# Substitutions in an antibody Fv against a bacterial HIT domain-containing protein

The target was a bacterial HIT domain-containing protein: MNSDFYCDSILSGRVPFVTIAESSGVLAFEHTQPTWEIHIVVIPKQHVRQLIEVQDAALFGEIFTLMSGIIMDRGFAETNYKIITNGGSYQSTQHLHFHLVSGKPLDPGNPAQSGEMMV

The starting Fv, numbered sequentially along each chain, was: VH: EVQLVQSGAEVKKPGASVKVSCKASGYTPTTFYLYWVRQAPGQGLEWIGEILLGLGTTNFNEKFKSRATLTVDTSTSTAYLELSSLRSEDTAVYYCARGFFSGYWGQGTLVTVSS VL: DIQMTQSPSSLSASVGDRVTITCKASQNVVSWLAWFQQKPGKAPKGLIYSASYLLSGVPSRFSGSGSGTDFTLTISSLQPEDFATYYCQQDRSKPWTFGQGTKVEIK

Predicted complex (target, then binder):
């Protein structure tokens, strides 16, 4: 198994999820196991393993335009948000993904819930 | 300050089409959704659809998808909703909005469909 | 589609009263629930997003609570400018859907 939950389960349709926004090359969906009150995952639809392996810079434009639209659409610009992408040993799923989070961690005493493991 | 100004009221017969414009003035970033929502007289609000200005992607309430078209002319900062095959139940005030929560809504356009 | 049902459909209250409006979703919307205010002849204005987050410039007498299917908007001390119709809206799943509205009349 190539350790790509997003290709194998989300993009294939095998796991139910809630779509937040979508463009031709990018999908944003509600995290299936959220660690923040608002936890959105944003992925390229093509299999790109890591940030540093992106060959077409237009993909970054598409990802960040979609995230900016969500931020404005959902009111996060009025309160708070973080955009997080993990690389190297911090990245467990070998498909490039961004976490767009808002509100509070769901379990602030748990390092995974407070975002300490995302640093 | 951003201001959204919509075209004037329209009176249409069943089966016709209407095209409502929504002109932005002031700064309009390319990363916003522009929404269309309608409100029938004395009724609640109904989401029609959206367009993400930077990417041109659209999403529609399935109820309207076969009859609605959303476009934007970036050179004039004007968005358009076209609704075809009008019925009497399409009588409503039609709003454009940029960010529901930021307060950038158009003044509304009354479309009356009567036989 | 997720149906949103508000209660009551209308109410009358005095300045200074605590007002409570409820909203029920036909399906779990987690906390993807917003509240809007609309005054006669005006476009709607956002008050609260994600069930409980007050938007900038909205007076602190407004608050929201709830999750899942049951949500509440509270006005702790009603003011004359709060005469309006209030709508809830779910933004978990498109199409986004609104409650039928609650008209608040001030005497």
């Amino acid at each position: 198994m190539n350790s790509d939950f997003y290709c194998d389960s989300i993009l294939s349709g095998r796991v139910p999820f809630v779509t937040i926004a979508e463009s031709s090359g990018v999908l944003a969906f509600e995290h299936t196991q959220p660690t923040w009150e608002i936890h959105i995952v944003v992925i390229p639809k093509q299999h790109v393993r890591q940030l540093i392996e992106v060959q077409d810079a237009a993909l970054f434009g598409e990802i960040f335009t979609l995230m900016s639209g969500i931020i404005m659409d959902r009111g996060f610009a009025e309160t708070n948000y973080k955009i997080i992408t993990n690389g190297g040993s911090y990245q467990s799923t070998q498909h490039l993904h961004f976490h767009l989070v808002s509100g509070k961690p769901l379990d602030p005493g748990n390092p995974a819930q407070s975002g300490e493991m995302m640093v | 300050e951003v201001q959204l100004v919509q075209s004037g009221a329209e009176v249409k017969k069943p089966g016709a089409s209407v095209k409502v414009s929504c002109k932005a003035s002031g700064y309009t970033p390319t990363t916003f959704y522009l929404y269309w929502v309608r409100q029938a007289p004395g009724q609640g609000l109904e989401w029609i659809g959206e367009i993400l200005l930077g990417l041109g992607t659209t999403n529609f309430n399935e109820k309207f998808k076969s009859r609605a078209t959303l476009t934007v002319d970036t050179s004039t900062s004007t968005a358009y909703l076209e609704l075809s095959s009008l019925r009497s139940e399409d009588t409503a005030v039609y709003y454009c909005a940029r960010g529901f929560f930021s307060g950038y809504w158009g003044q509304g356009t009354l479309v009356t469909v009567s036989s | 589609d997720i149906q949103m049902t508000q209660s009551p459909s209308s109410l009358s209250a005095s300045v200074g009263d605590r007002v409570t409006i409820t909203c029920k979703a036909s399906q779990n919307v987690v906390s993807w629930l917003a509240w809007f205010q609309q005054k006669p002849g005006k476009a709607p204005k956002g008050l609260i997003y994600s069930a409980s987050y007050l938007l900038s410039g909205v007076p602190s007498r407004f608050s929201g609570s709830g999750s899942g299917t049951d949500f509440t908007l509270t006005i702790s001390s009603l003011q004359p400018e709060d005469f309006a119709t209030y709508y809830c809206q779910q933004d978990r799943s498109k199409p986004w859907t609104f409650g039928q509205g609650t008209k608040v009349e001030i005497k």

All structures and binding effects described here were computed rather than measured.

## Trial 1: VH F32L + L52V

VH F32 in CDR-H1 rested on target M72, and VH L52 in CDR-H2 on target L66. Judged against the starting baseline, F32L + L52V gave far weaker predicted binding. No reliable pose emerged, so it is only an inference that the smaller side chains covered this helix too thinly.

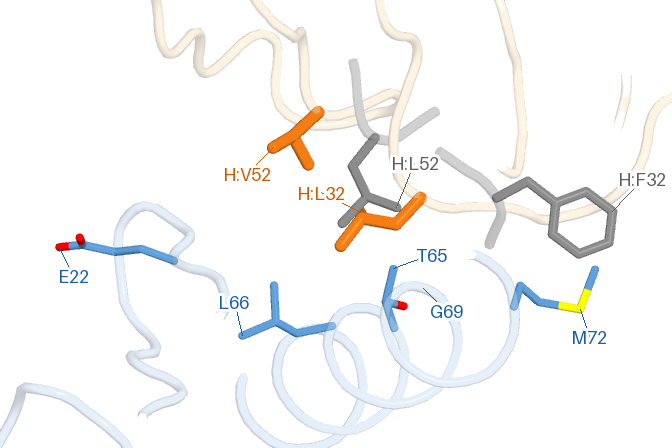
VH F32L + L52V near target L66 and M72, with old side chains gray, new ones orange and target residues blue. Here and below, any dashes link polar atoms that lie close in one sampled model; some don't hold up in repeat predictions, and the text doesn't count them.

## Trial 2: VH Y35R + L55I

VH Y35 hydrogen-bonded to target D73, while VH L55 lay against target E62 and T65. Introducing Y35R + L55I brought a steep decline in predicted binding. Arginine might seem a natural partner for aspartate, but the complex was too uncertain to show a pairing or implicate either substitution.

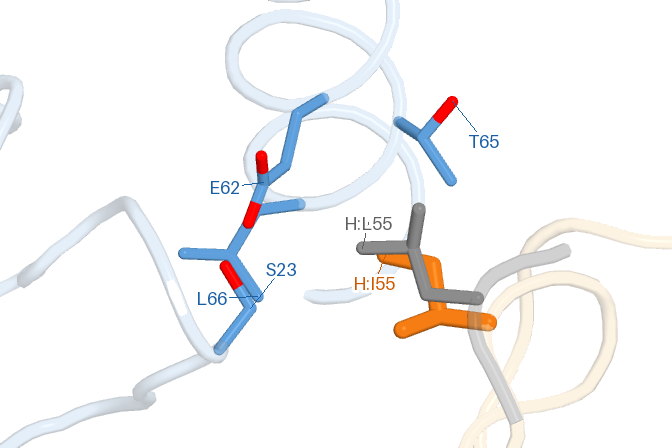
VH L55I beside target E62 and T65.

## Trial 3: VH G54T + F101Y

VH G54 grazed target T65, and VH F101 in CDR-H3 covered target D73, R74 and G75. The G54T + F101Y variant was predicted to bind much worse. Threonine may have strained the loop, or tyrosine buried an unpaired hydroxyl, but there was no trustworthy pose to check.

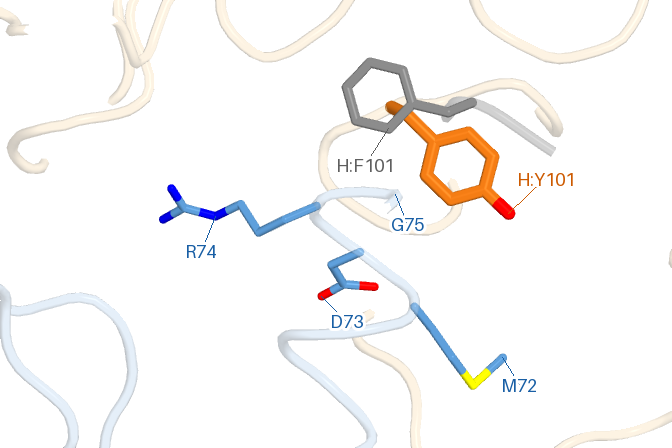
VH F101Y beside target D73, R74 and G75.

## Trial 4: VH L55Q + T57L + VL S56R

VH L55 contacted target E62 and T65, VH T57 met target S23, and VL S56 in CDR-L2 just reached target E78. With glutamine, leucine and arginine in their places, binding was expected to stay about the same, and the baseline was kept.

VH Q55 hydrogen-bonded to target S24 and E62, VH L57 stayed on S23, and VL R56 formed a salt bridge with E78. However, CDR-H1 lost contacts with target S68 and G69, perhaps cancelling those gains.

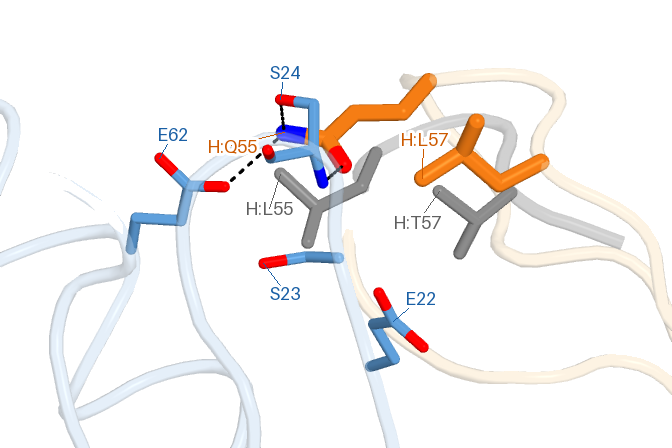
VH L55Q + T57L near target S23, S24 and E62, with the old binder overlaid on the new pose.

## Trial 5: VH L52F + VL V30L

VH L52 leaned on target L66, and VL V30 in CDR-L1 brushed target E30. Predicted binding under L52F + V30L improved, making this the baseline.

VH F52 spanned target T65, L66 and G69, whereas VL L30 remained marginal. Glycine leaves room on a helix surface for a flat ring, so the phenylalanine seems the likelier contributor, although it was not tested alone.

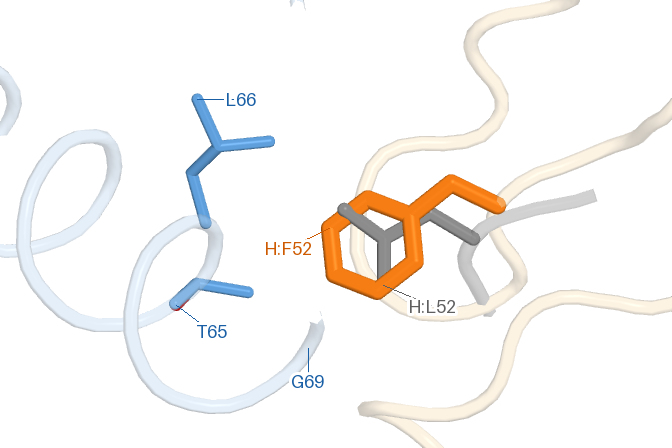
VH L52F with target T65, L66 and G69.

## Trial 6: VH Y33F + F100P

VH Y33 sat on target G69 and D73, while VH F100 skimmed target D73 and R74. Against the baseline, Y33F + F100P conferred better predicted binding, and both were carried forward.

VH F33 added target A21. VH P100 made only light contact, but neighbouring F101 gained a backbone-to-backbone hydrogen bond with target D73. Losing the hydroxyl may have suited the nonpolar patch, and proline may have steadied CDR-H3.

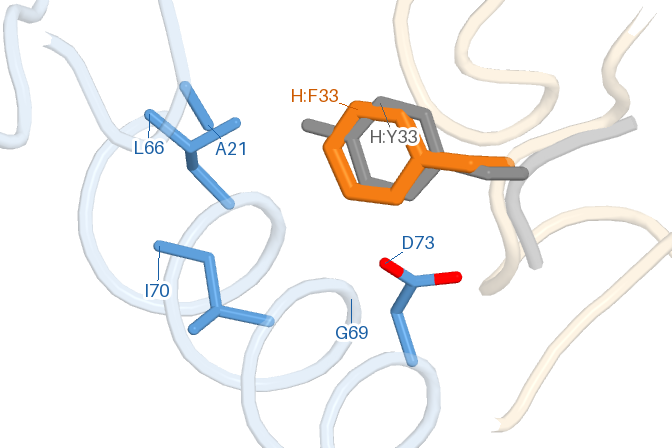
VH Y33F with target A21, G69 and D73.

## Trial 7: VH F33R + T57Q + G99R

VH F33 covered target A21, G69 and D73, VH T57 met S23, and VH G99 scarcely reached D73. Introducing F33R + T57Q + G99R produced a large drop in modelled binding.

VH R33 kept only glancing contacts, while Q57 stayed on target S23. VH R99 formed a salt bridge with target D73, close to the like-charged R74. Replacing a well-seated ring with a charge plausibly cost more than that bridge returned.

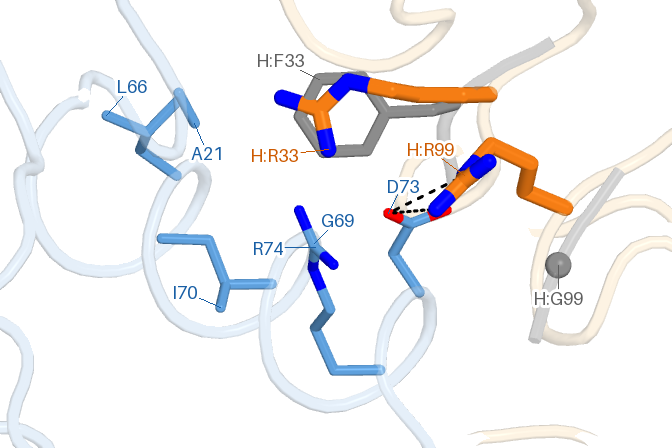
VH F33R + G99R with target A21, G69, D73 and R74.

## Trial 8: VH T31I + G99R + VL L30R

The old contacts were all faint: VH T31 with target S68, G69 and M72, VH G99 with D73, and VL L30 with target E30. This variant was predicted to bind better and became the baseline.

VH I31 settled against target S68 and M72, and VL R30 paired with target E30. VH R99 engaged both the carboxylate and backbone of target D73, despite nearby R74. Packing and charge pairing probably both helped. Since G99R appeared here too, the loss in trial 7 more likely came from its companions.

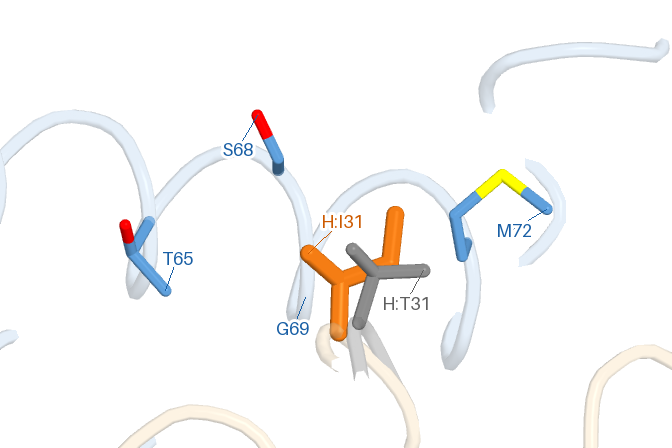
VH T31I with target S68, G69 and M72.

## Trial 9: VH F33Y + Y35S + L55F

VH F33 contacted target A21, G69 and D73, VH Y35 hydrogen-bonded to D73, and VH L55 touched target S23, E62 and T65. With F33Y + Y35S + L55F, binding was expected to be severely compromised.

VH Y33 lost target A21 and VH S35 made no lasting contact, although VH F55 added target L66. Earlier baselines had tolerated Y33, so losing the bond to D73 is the leading suspect.

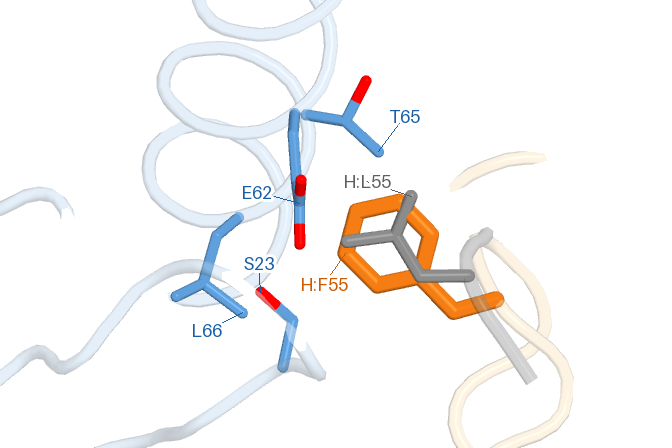
VH L55F with target S23, E62, T65 and L66.

## Trial 10: VH L55K + R99I

VH L55 lay against target S23, E62 and T65, and VH R99 held target D73. Predicted binding under L55K + R99I was greatly impaired, with no dependable pose. Isoleucine cannot make arginine's salt bridge, a plausible cost, but the lysine's role remained unknown.

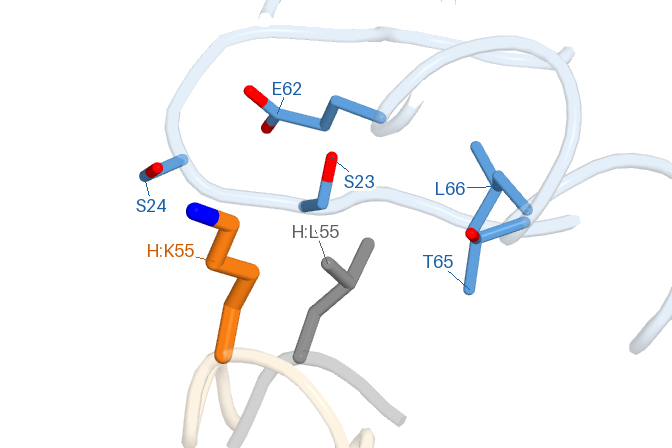
VH L55K near target S23, E62 and T65.

## Trial 11: VH I31N + T57S

VH I31 rested on target S68 and M72, and VH T57 on target S23. Compared with the baseline, I31N + T57S conferred essentially no predicted change and was not adopted. VH N31 made only slight contact, while S57 added a hydrogen bond to the target E22 backbone, possibly an even trade.

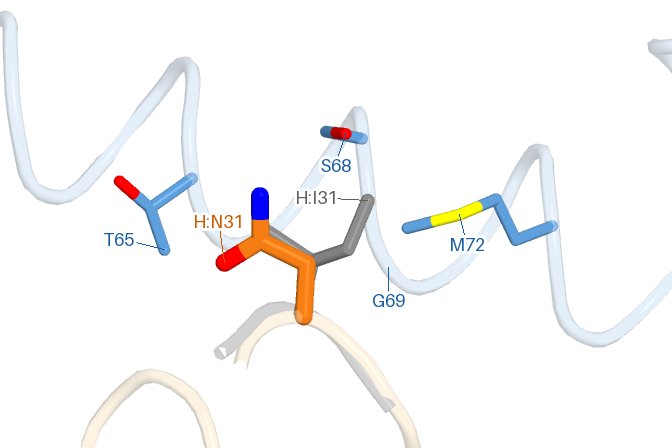
VH I31N with target S68 and M72.

## Trial 12: VH I31T + R99S

VH I31 touched target S68 and M72, while VH R99 paired with target D73. Introducing I31T + R99S brought a decline in predicted binding. VH T31 lost M72, and VH S99 offered D73 a hydrogen bond but no charge. Given the apparent tolerance at VH 31, the missing salt bridge is the likelier explanation.

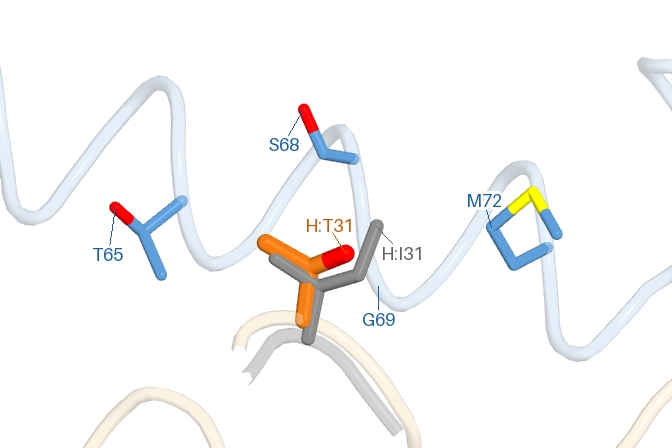
VH I31T with target S68 and M72.

## Trial 13: VH F33L + F52L + P100F

VH F33 and F52 converged on target G69 and its surroundings, and VH P100 now rested on target M72. The F33L + F52L + P100F variant was predicted to bind far worse.

VH L33 retained only target D73, and VH L52 only target L66. VH F100 spread over target D73, R74 and G75, apparently without making up for the two lost rings.

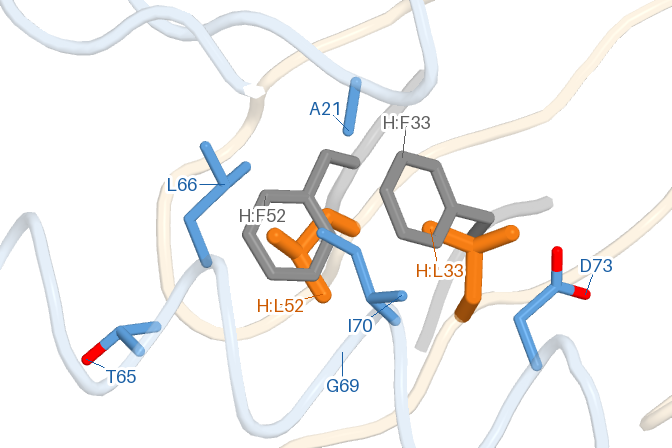
VH F33L + F52L with target A21, L66, G69 and D73.

## Trial 14: VH R99H + VL R92H

VH R99 formed a salt bridge with target D73, while VL R92 in CDR-L3 formed one with target E30 and touched V18. With histidine at both positions, binding was expected to suffer badly.

Both histidines kept packing and hydrogen bonds to the target, but both salt bridges disappeared. Histidine is mostly neutral at physiological pH, which suggests that charge mattered at one or both sites.

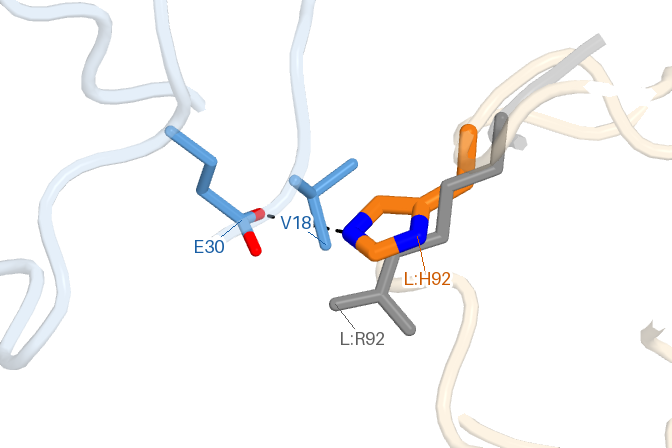
VL R92H with target V18 and E30.

## Trial 15: VH T57G + P100F

VH T57 contacted target S23, and VH P100 target M72. Modelled binding under T57G + P100F was impaired. VH G57 had no stable contact, and VH F100 exchanged M72 for target D73, R74 and G75. Both substitutions free the backbone, so looser loops may have compounded the lost packing.

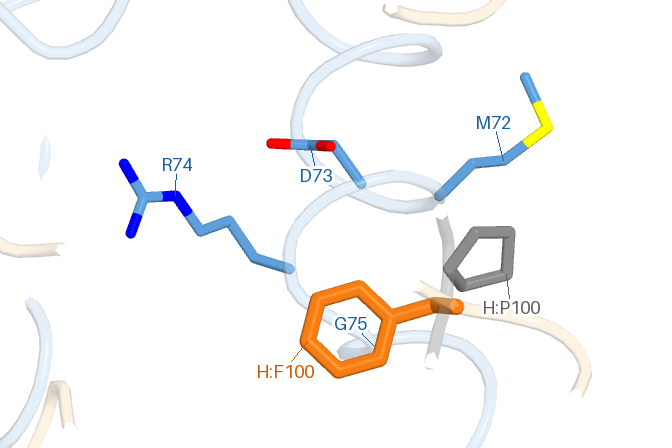
VH P100F with target M72, D73, R74 and G75.

## The resulting design and the target's preferences

The best design came from trial 8 and was predicted to bind far better than the start, with a confidently modelled interface. It carried VH T31I + Y33F + L52F + G99R + F100P and VL V30R.

Its sequence was: VH: EVQLVQSGAEVKKPGASVKVSCKASGYTPTIFFLYWVRQAPGQGLEWIGEIFLGLGTTNFNEKFKSRATLTVDTSTSTAYLELSSLRSEDTAVYYCARRPFSGYWGQGTLVTVSS VL: DIQMTQSPSSLSASVGDRVTITCKASQNVRSWLAWFQQKPGKAPKGLIYSASYLLSGVPSRFSGSGSGTDFTLTISSLQPEDFATYYCQQDRSKPWTFGQGTKVEIK

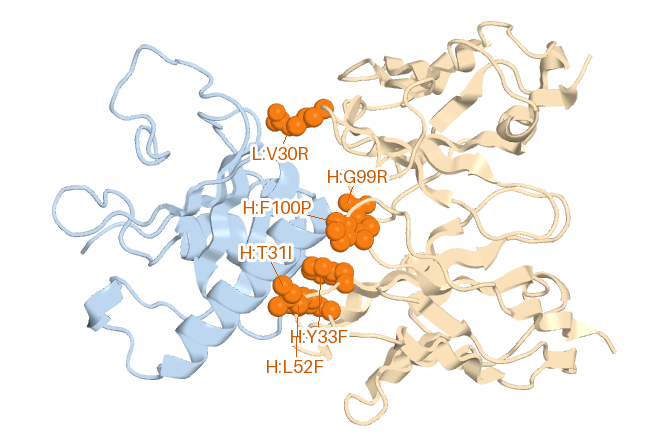
The final complex, with the target pale blue, the binder pale orange and side chains differing from the start as orange spheres.

Because substitutions always came in groups, individual preferences are inferred. The predictions favored aromatic rings at VH 33 and 52, covering the target helix around G69, with VH F32 and P100 against target M72. They also favored polar partners for two target acids: VH Y35 and R99 for D73, and VL R30 and R92 for E30. In the final model, VL D91 paired with target R74, and VL W32 lay against target I38, R74 and F76, though neither was varied.

VH 31 and 57 appeared more forgiving, and VH 55 accepted glutamine in one combination. The predictions argued against shrinking the central rings, placing a charge at VH 33, replacing VH Y35, neutralizing the arginines at VH 99 and VL 92, or loosening the loops at VH 57 and 100.